An isoleucine on a helix of the ribbon-helix-helix domain-containing protein from Sphingomonas lay at the centre of this site, with side chains from all three binding loops of a 126-residue nanobody gathered around it.

Target sequence: MITAPAGGFHGPVKRSVTIAGHQTSISLEPVFWQALEAAAARKALPLSALVAEIDALRILATDPPNLASAIRTWLFVTC

Starting nanobody: QVQLQESGGGLVMTGGSLRLSCAVSGRIDSNYVVAWFRQAPGKEREFVSGMWWSDGSTYSADSVKDRFTISRDKTKNTVYLQMNSLKPEDTAVYYCAARRYYGYDSSGNKYSKLYWGQGTQVTVSS

Predicted starting complex, target first:
Amino acid sequence: MITAPAGGFHGPVKRSVTIAGHQTSISLEPVFWQALEAAAARKALPLSALVAEIDALRILATDPPNLASAIRTWLFVTC
Amino acid sequence: QVQLQESGGGLVMTGGSLRLSCAVSGRIDSNYVVAWFRQAPGKEREFVSGMWWSDGSTYSADSVKDRFTISRDKTKNTVYLQMNSLKPEDTAVYYCAARRYYGYDSSGNKYSKLYWGQGTQVTVSS
């Protein structure tokens, strides 16, 4: 029997982020926003700068996923 | 349509420096990402360094970030890779790449084709 995550399940939260001079909206669940903020802190980068790096690599992939998907994937494989 | 042509590769001693150039034909606007990749014999092509054309912000692979710098000259429509403190493991064919993106939403992301140059050989000897 599995248990729910601490704090329960939550839907995505939309936030506006500036990427290399462009504003865009990203929808991520709170656990992913928290992980992304922690990753930015560990790298000594603003959140927007970390997102811009992920997005640049995403755009250069052969078959780019959408940005939210790329962020979740990056967080999963790098944590 | 965008065409890319690399130059500046060659043979250099360990510890030396080279500057690669990527001449861009065609229109590059603020919605482009431009990057350098490399491929060593028997290895997969790997990201080296990239730049957002909109504000010139740059990103580099950890293995090169202390030694390689991507830059541009907007008037010449040219992207550079300054490579310092070269090591034998930097030996590879270096490619310039570019792609235009058309949106950021969760669906309907559209991109240009991924444009590649023909590559320039960099060889670092001991």

That isoleucine was target I59. Its neighbour, target L60, met binder V33, F37 and L114, while binder W52 bridged from the helix to target I19 and A20. Numbering is sequential along each chain, with no antibody scheme. Every structure and outcome here came from computation, and none was measured in an assay. A script chose the edits, all in the binder, and each step was compared with the parent, the best design up to that point.

## Step 1: N31S, S54M, Y59H, R99I

Together, N31S, S54M, Y59H and R99I were predicted to impair binding severely. No reliable complex emerged, and the parent stayed. Binder S54 and R99 had hydrogen-bonded to the target backbone, at A20 and at I59 and A61 respectively, which methionine and isoleucine side chains cannot do. Binder Y59 had lain along the target helix, and N31 had no steady partner. The blame could not be assigned to one edit.

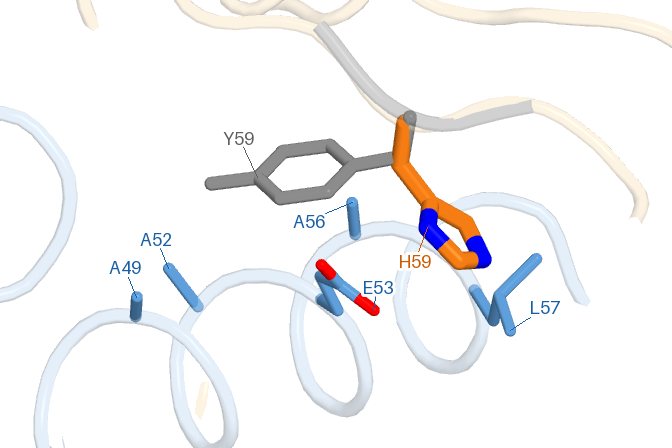
Y59H, laid onto the parent's pose near target A52, E53 and A56, with the old side chain gray, the new one orange and target residues blue. These views use one predicted model apiece and draw its polar contacts as dashes; the text counts only contacts that most of the models share.

## Step 2: Y101R

Y101R, in CDR3, left predicted binding about the same and was not kept. The tyrosine had rested against target I59, whereas the arginine hydrogen-bonded to target T24, and binder A35 and F47 gained contact with target L60. The gains may have offset the loss.

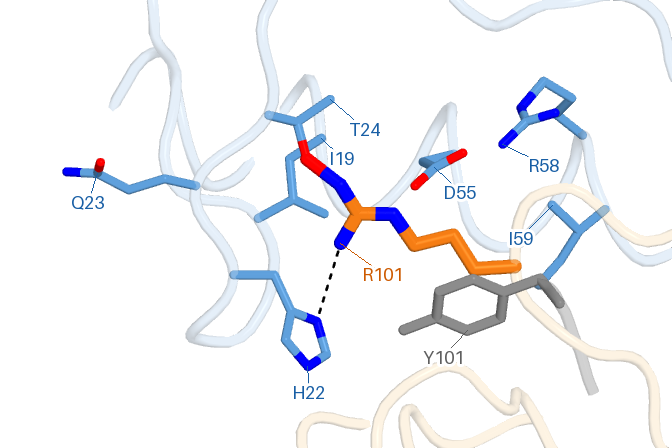
Y101R with target H22, T24 and I59.

## Step 3: A35F, R99E, Y101D, Y111E

A35F, R99E, Y101D and Y111E were expected to hurt badly, and the set was dropped without a credible pose. Three acids replaced binder residues that had touched target I59, and a large ring replaced an alanine close to target L60. Charge beside a nonpolar patch and crowding were both plausible causes.

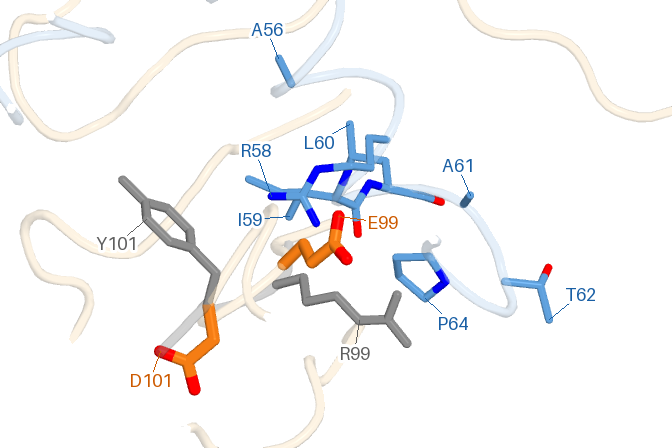
R99E and Y101D, laid onto the parent's pose near target I59, A61 and P64.

## Step 4: D55G, R99K, Y104V, L114F

With D55G, R99K, Y104V and L114F, predicted binding fell sharply, so the parent stood. The variant could not be placed with confidence. Binder D55 had touched target A20, Y104 had spanned target I19, T24 and D55, and L114 had met target L60. Lysine kept the charge of binder R99 but lacked its branched hydrogen-bonding group, one of several possible costs.

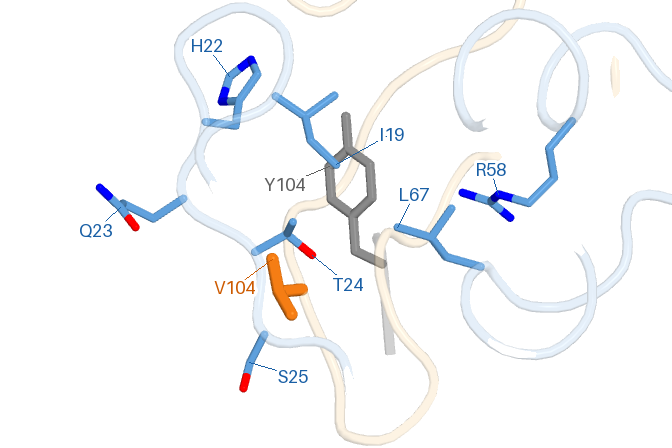
Y104V with target I19, H22 and T24.

## Step 5: G103S

G103S was predicted to improve binding greatly, and it became the parent. Neither glycine nor serine made steady contact with the target. The gains appeared elsewhere in CDR3, where binder Y101 reached target H22 and binder S106 touched and hydrogen-bonded to target T24. Serine allows fewer backbone conformations than glycine, so it may have settled the loop in a shape that presented these residues better.

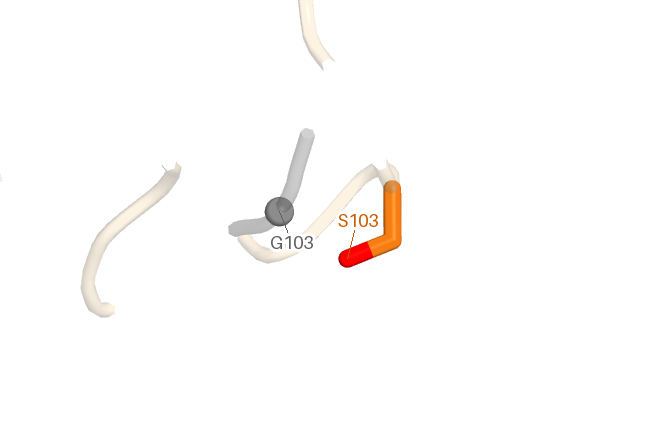
G103S, with the old binder laid onto the new pose and no target residue close enough to draw.

## Step 6: N109D

N109D was expected to hurt substantially and was discarded. The CDR3 asparagine had only grazed target R58, and the variant had no dependable pose. An acid near an arginine would ordinarily look favourable, so the contacts did not explain this result.

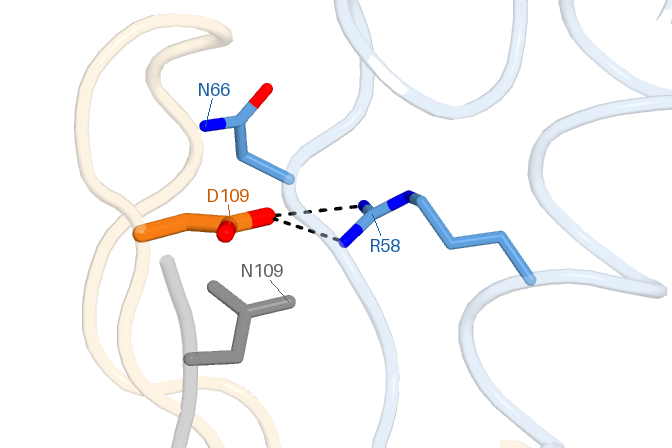
N109D with target R58 and N66.

## Step 7: S54D, Y101L, Y104H, Y111R

The combination of S54D, Y101L, Y104H and Y111R was predicted to impair binding heavily. Its placement was uncertain, and it was rejected. Binder Y101, Y104 and Y111 had hydrogen-bonded to target H22, D55 and R58 respectively, while supplying broad aromatic surfaces. All were replaced at once, along with the serine that bonded to target A20, so their contributions could not be separated.

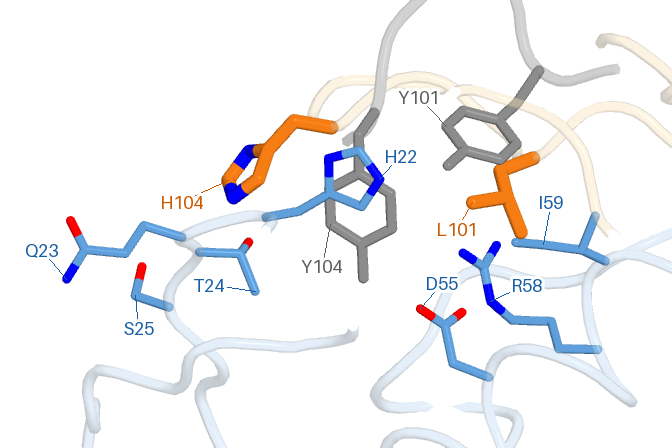
Y104H and Y101L, laid onto the parent's pose near target H22, D55 and I59.

## Step 8: N31T, D55G, K110P, Y111S

N31T, D55G, K110P and Y111S brought a large predicted loss and were set aside, with no trustworthy complex to inspect. Binder N31 and K110 had made little or no target contact, though proline could have distorted CDR3. Glycine removed the side chain beside target A20, and serine removed the ring covering target I59 and P64.

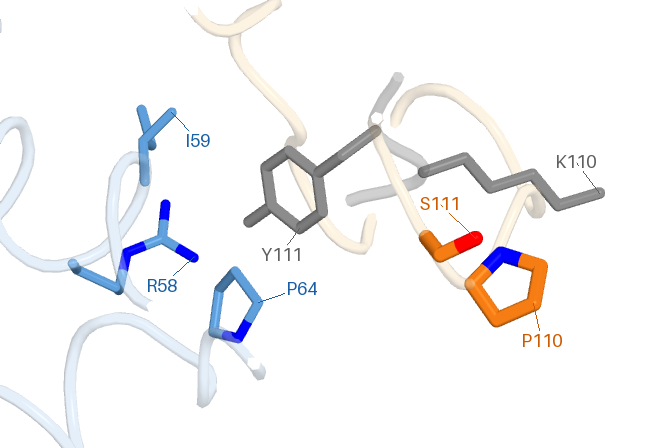
Y111S and K110P, laid onto the parent's pose near target R58, I59 and P64.

## Step 9: Y111L

Y111L alone was expected to hurt greatly, and the tyrosine was retained. Leucine still touched target P64 but lost both the contact with target I59 and the hydrogen bond to target R58. Hydrophobic bulk was apparently insufficient: in this parent, the position seemed to need tyrosine's reach and polar tip.

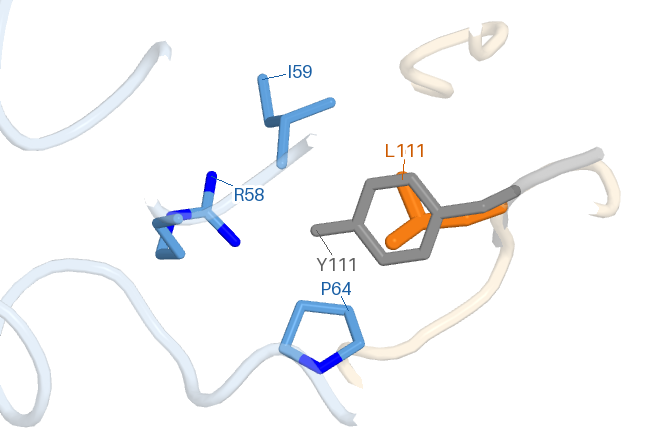
Y111L with target R58, I59 and P64.

## Step 10: S54E, Y59S, Y101F, Y111I

Predicted binding was much weaker with S54E, Y59S, Y101F and Y111I, which gave no convincing pose and were not adopted. Phenylalanine lacked the hydroxyl that binder Y101 had offered target H22, and the CDR2 edits altered residues facing target A20, E53 and A56. Given step 9, another aliphatic residue at binder position 111 was a plausible contributor.

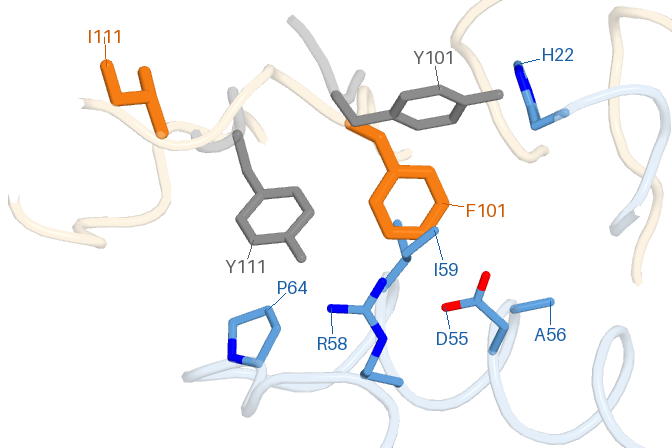
Y101F and Y111I, laid onto the parent's pose near target H22, I59 and P64.

## Step 11: W52R

W52R, in CDR2, was predicted to impair binding, and the parent was kept. Arginine still touched target A20, preserved the hydrogen bond to the backbone of target A52 and formed a salt bridge with target D55. However, it gave up the tryptophan's contacts with target I19, A56 and I59, and binder Y101 lost its bond to target H22. The charge pair seemed a poor exchange for a broad ring over nonpolar surface.

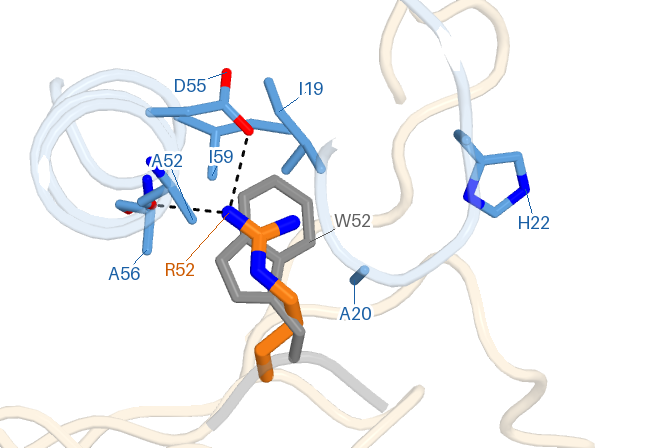
W52R with target I19, A20, D55 and I59.

## Step 12: S106F

S106F was expected to hurt considerably and went no further. The CDR3 serine had nestled against target T24 and L67, hydrogen-bonding to T24 and to the backbones of target S25 and L67. Phenylalanine touched only target N66, suggesting that the ring was too large for the serine's niche.

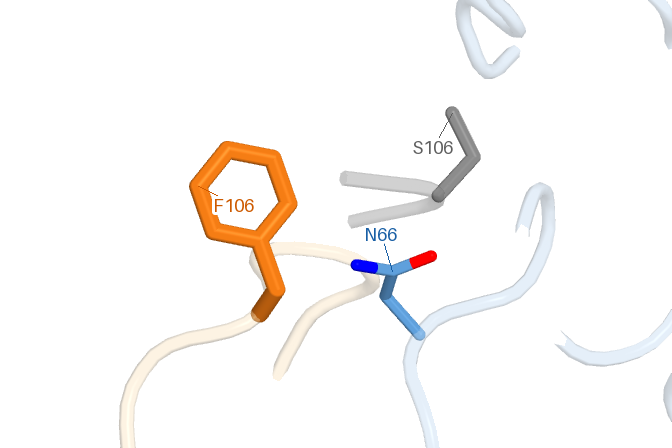
S106F near target N66, with the old binder laid onto the new pose.

## Step 13: S106G

S106G made no appreciable difference to predicted binding, so serine remained. Glycine lost the side-chain interactions but preserved the backbone-to-backbone hydrogen bond with target L67. Read with step 12, this suggested that small size and a close backbone approach mattered more than the hydroxyl.

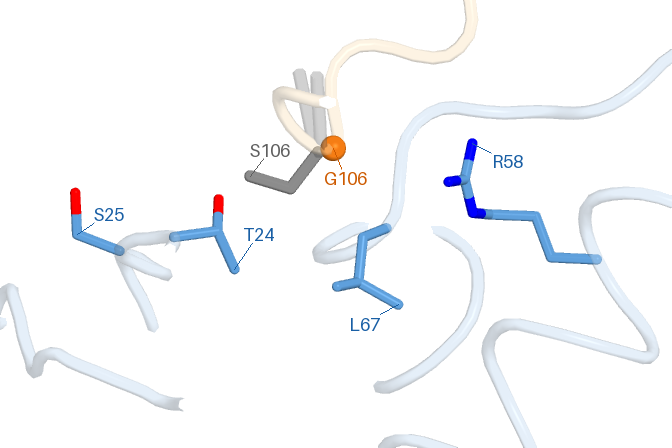
S106G with target T24, S25 and L67.

## Step 14: S54G, S57Y, S106G, N109E

S54G, S57Y, S106G and N109E were jointly predicted to impair binding severely and were dropped, their pose unresolved. Since S106G had been tolerated alone, suspicion fell on the others. These removed the hydroxyl bonded to target A20, added a ring near that same residue and put an acid near target R58.

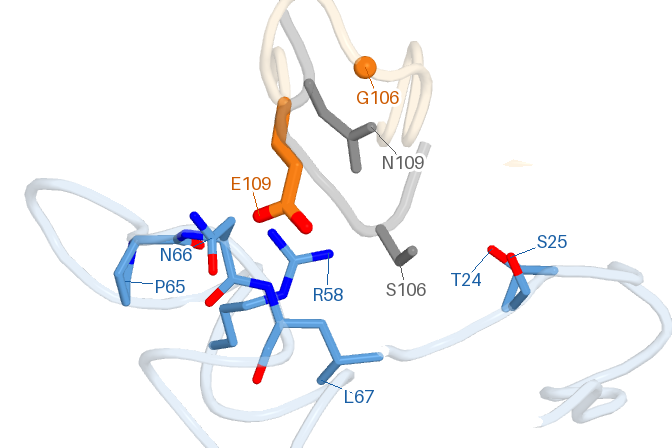
S106G and N109E, laid onto the parent's pose near target T24, R58 and L67.

## Step 15: D105W

A large predicted loss followed D105W, which was rejected. The aspartate had merely brushed target R58, and tryptophan found no steady partner. Elsewhere, contacts from binder V33 and W52 to the target helix lapsed, as did that between binder Y104 and target T24. The bulky ring may have disturbed the shape of CDR3.

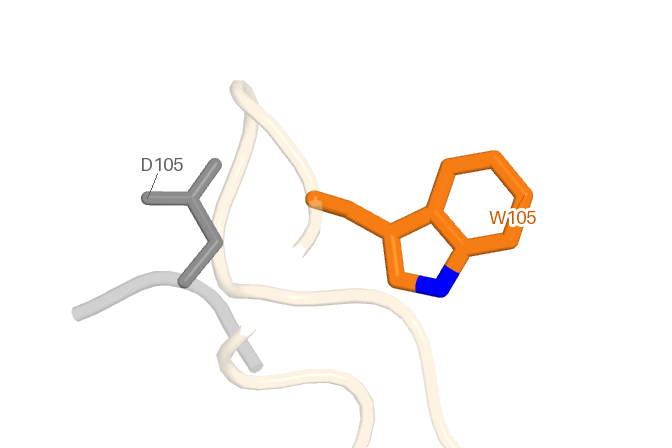
D105W, with the old binder laid onto the new pose and no target residue close enough to draw.

## Step 16: S54F

S54F was expected to hurt badly, and the parent held. No reliable pose was found once the CDR2 hydroxyl bonded to the backbone of target A20 became a ring. Loss of that bond, crowding against the target loop, or both could have been responsible.

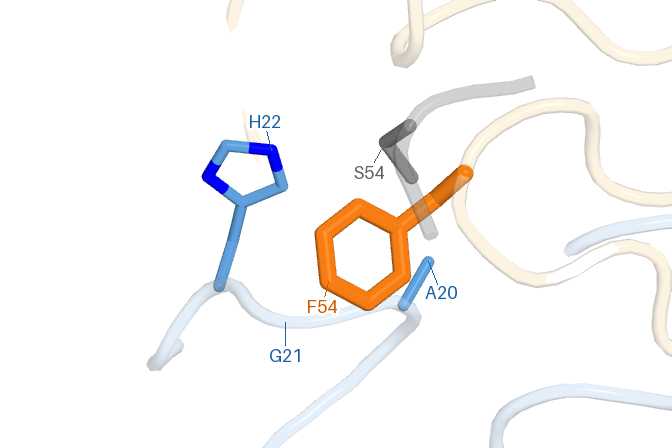
S54F with target A20, G21 and H22.

## Step 17: Y59F, D105S, G108Y, N109D

Y59F, D105S, G108Y and N109D together were predicted to improve binding, and all were carried forward. Binder D109 formed a salt bridge with target R58 and touched target P64. Binder F59 kept contact with target A56 but not E53, while S105 and Y108 had no steady partners. Binder A35 and F47 closed on target L60, and R99 added a bond to the backbone of target T62, although W52 lost its bond to target A52.

N109D alone had been strongly unfavourable in step 6, so its effect evidently depended on the accompanying edits. Removing the nearby acid at binder position 105 may have helped, but no variant isolated this.

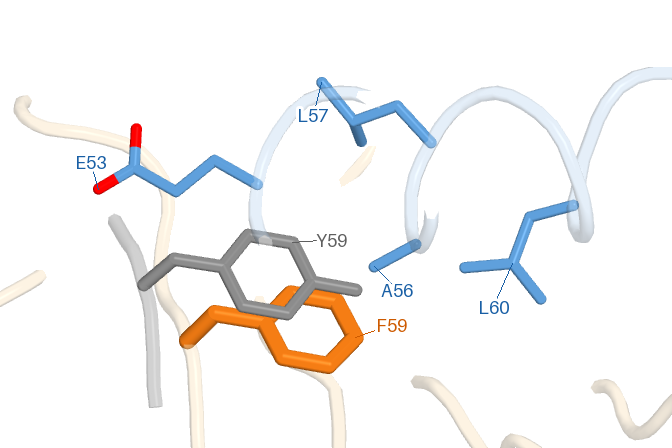
Y59F with target E53, A56 and L60.

## Step 18: V33I

With V33I, in CDR1, predicted binding was essentially unchanged, and valine stayed. Isoleucine maintained the contacts with target I59 and L60 and also reached target A56. There appeared to be room for the extra carbon, but little reward for it.

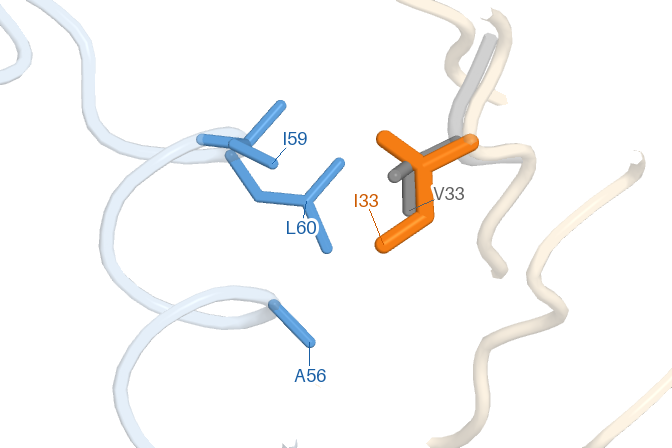
V33I with target A56, I59 and L60.

## Step 19: A35D, D55E, S57H, Y101R

A35D, D55E, S57H and Y101R were expected to hurt greatly and were not kept. The complex could not be modelled with confidence. A charge where binder A35 met target L60 was a plausible cause, but two residues near target A20 also grew. Y101R, neutral in step 2, now replaced a ring touching target H22 as well as I59.

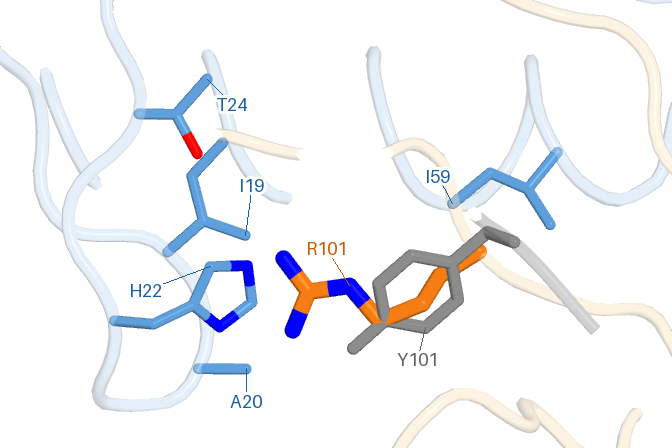
Y101R, laid onto the parent's pose near target H22, T24 and I59.

## What the predictions favored

The best design came from step 17 and carried Y59F, G103S, D105S, G108Y and N109D. Its interface was confidently modelled, and its predicted binding was far better than that of the start.

Final nanobody: QVQLQESGGGLVMTGGSLRLSCAVSGRIDSNYVVAWFRQAPGKEREFVSGMWWSDGSTFSADSVKDRFTISRDKTKNTVYLQMNSLKPEDTAVYYCAARRYYSYSSSYDKYSKLYWGQGTQVTVSS

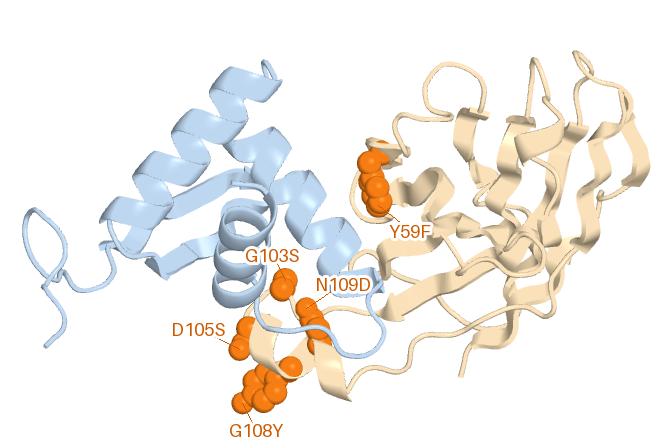
The whole final complex, with the target pale blue, the binder pale orange and side chains that differ from the start as orange spheres.

The predictions favored nonpolar cover for the target helix. Binder V33, A35, F37, F47 and L114 surrounded target L60, F59 met target A56, and W52 bridged target I19 and I59 better than arginine did. At the edges, binder S54 and R99 hydrogen-bonded to the target backbone at A20 and at I59, A61 and T62. Every variant replacing either fared much worse, although only S54F was tested alone.

In CDR3, the predictions favored serine over glycine at binder position 103 and a small residue at 106, beside target L67. Tyrosine beat leucine at 111, though Y111 was not among the final contacts and was not retested in that design. An acid at 109 paired usefully with target R58 only as part of the step 17 combination. The edits to avoid were large rings at binder positions 54, 105 and 106, a charge in place of W52 and, less certainly, charges facing target L60.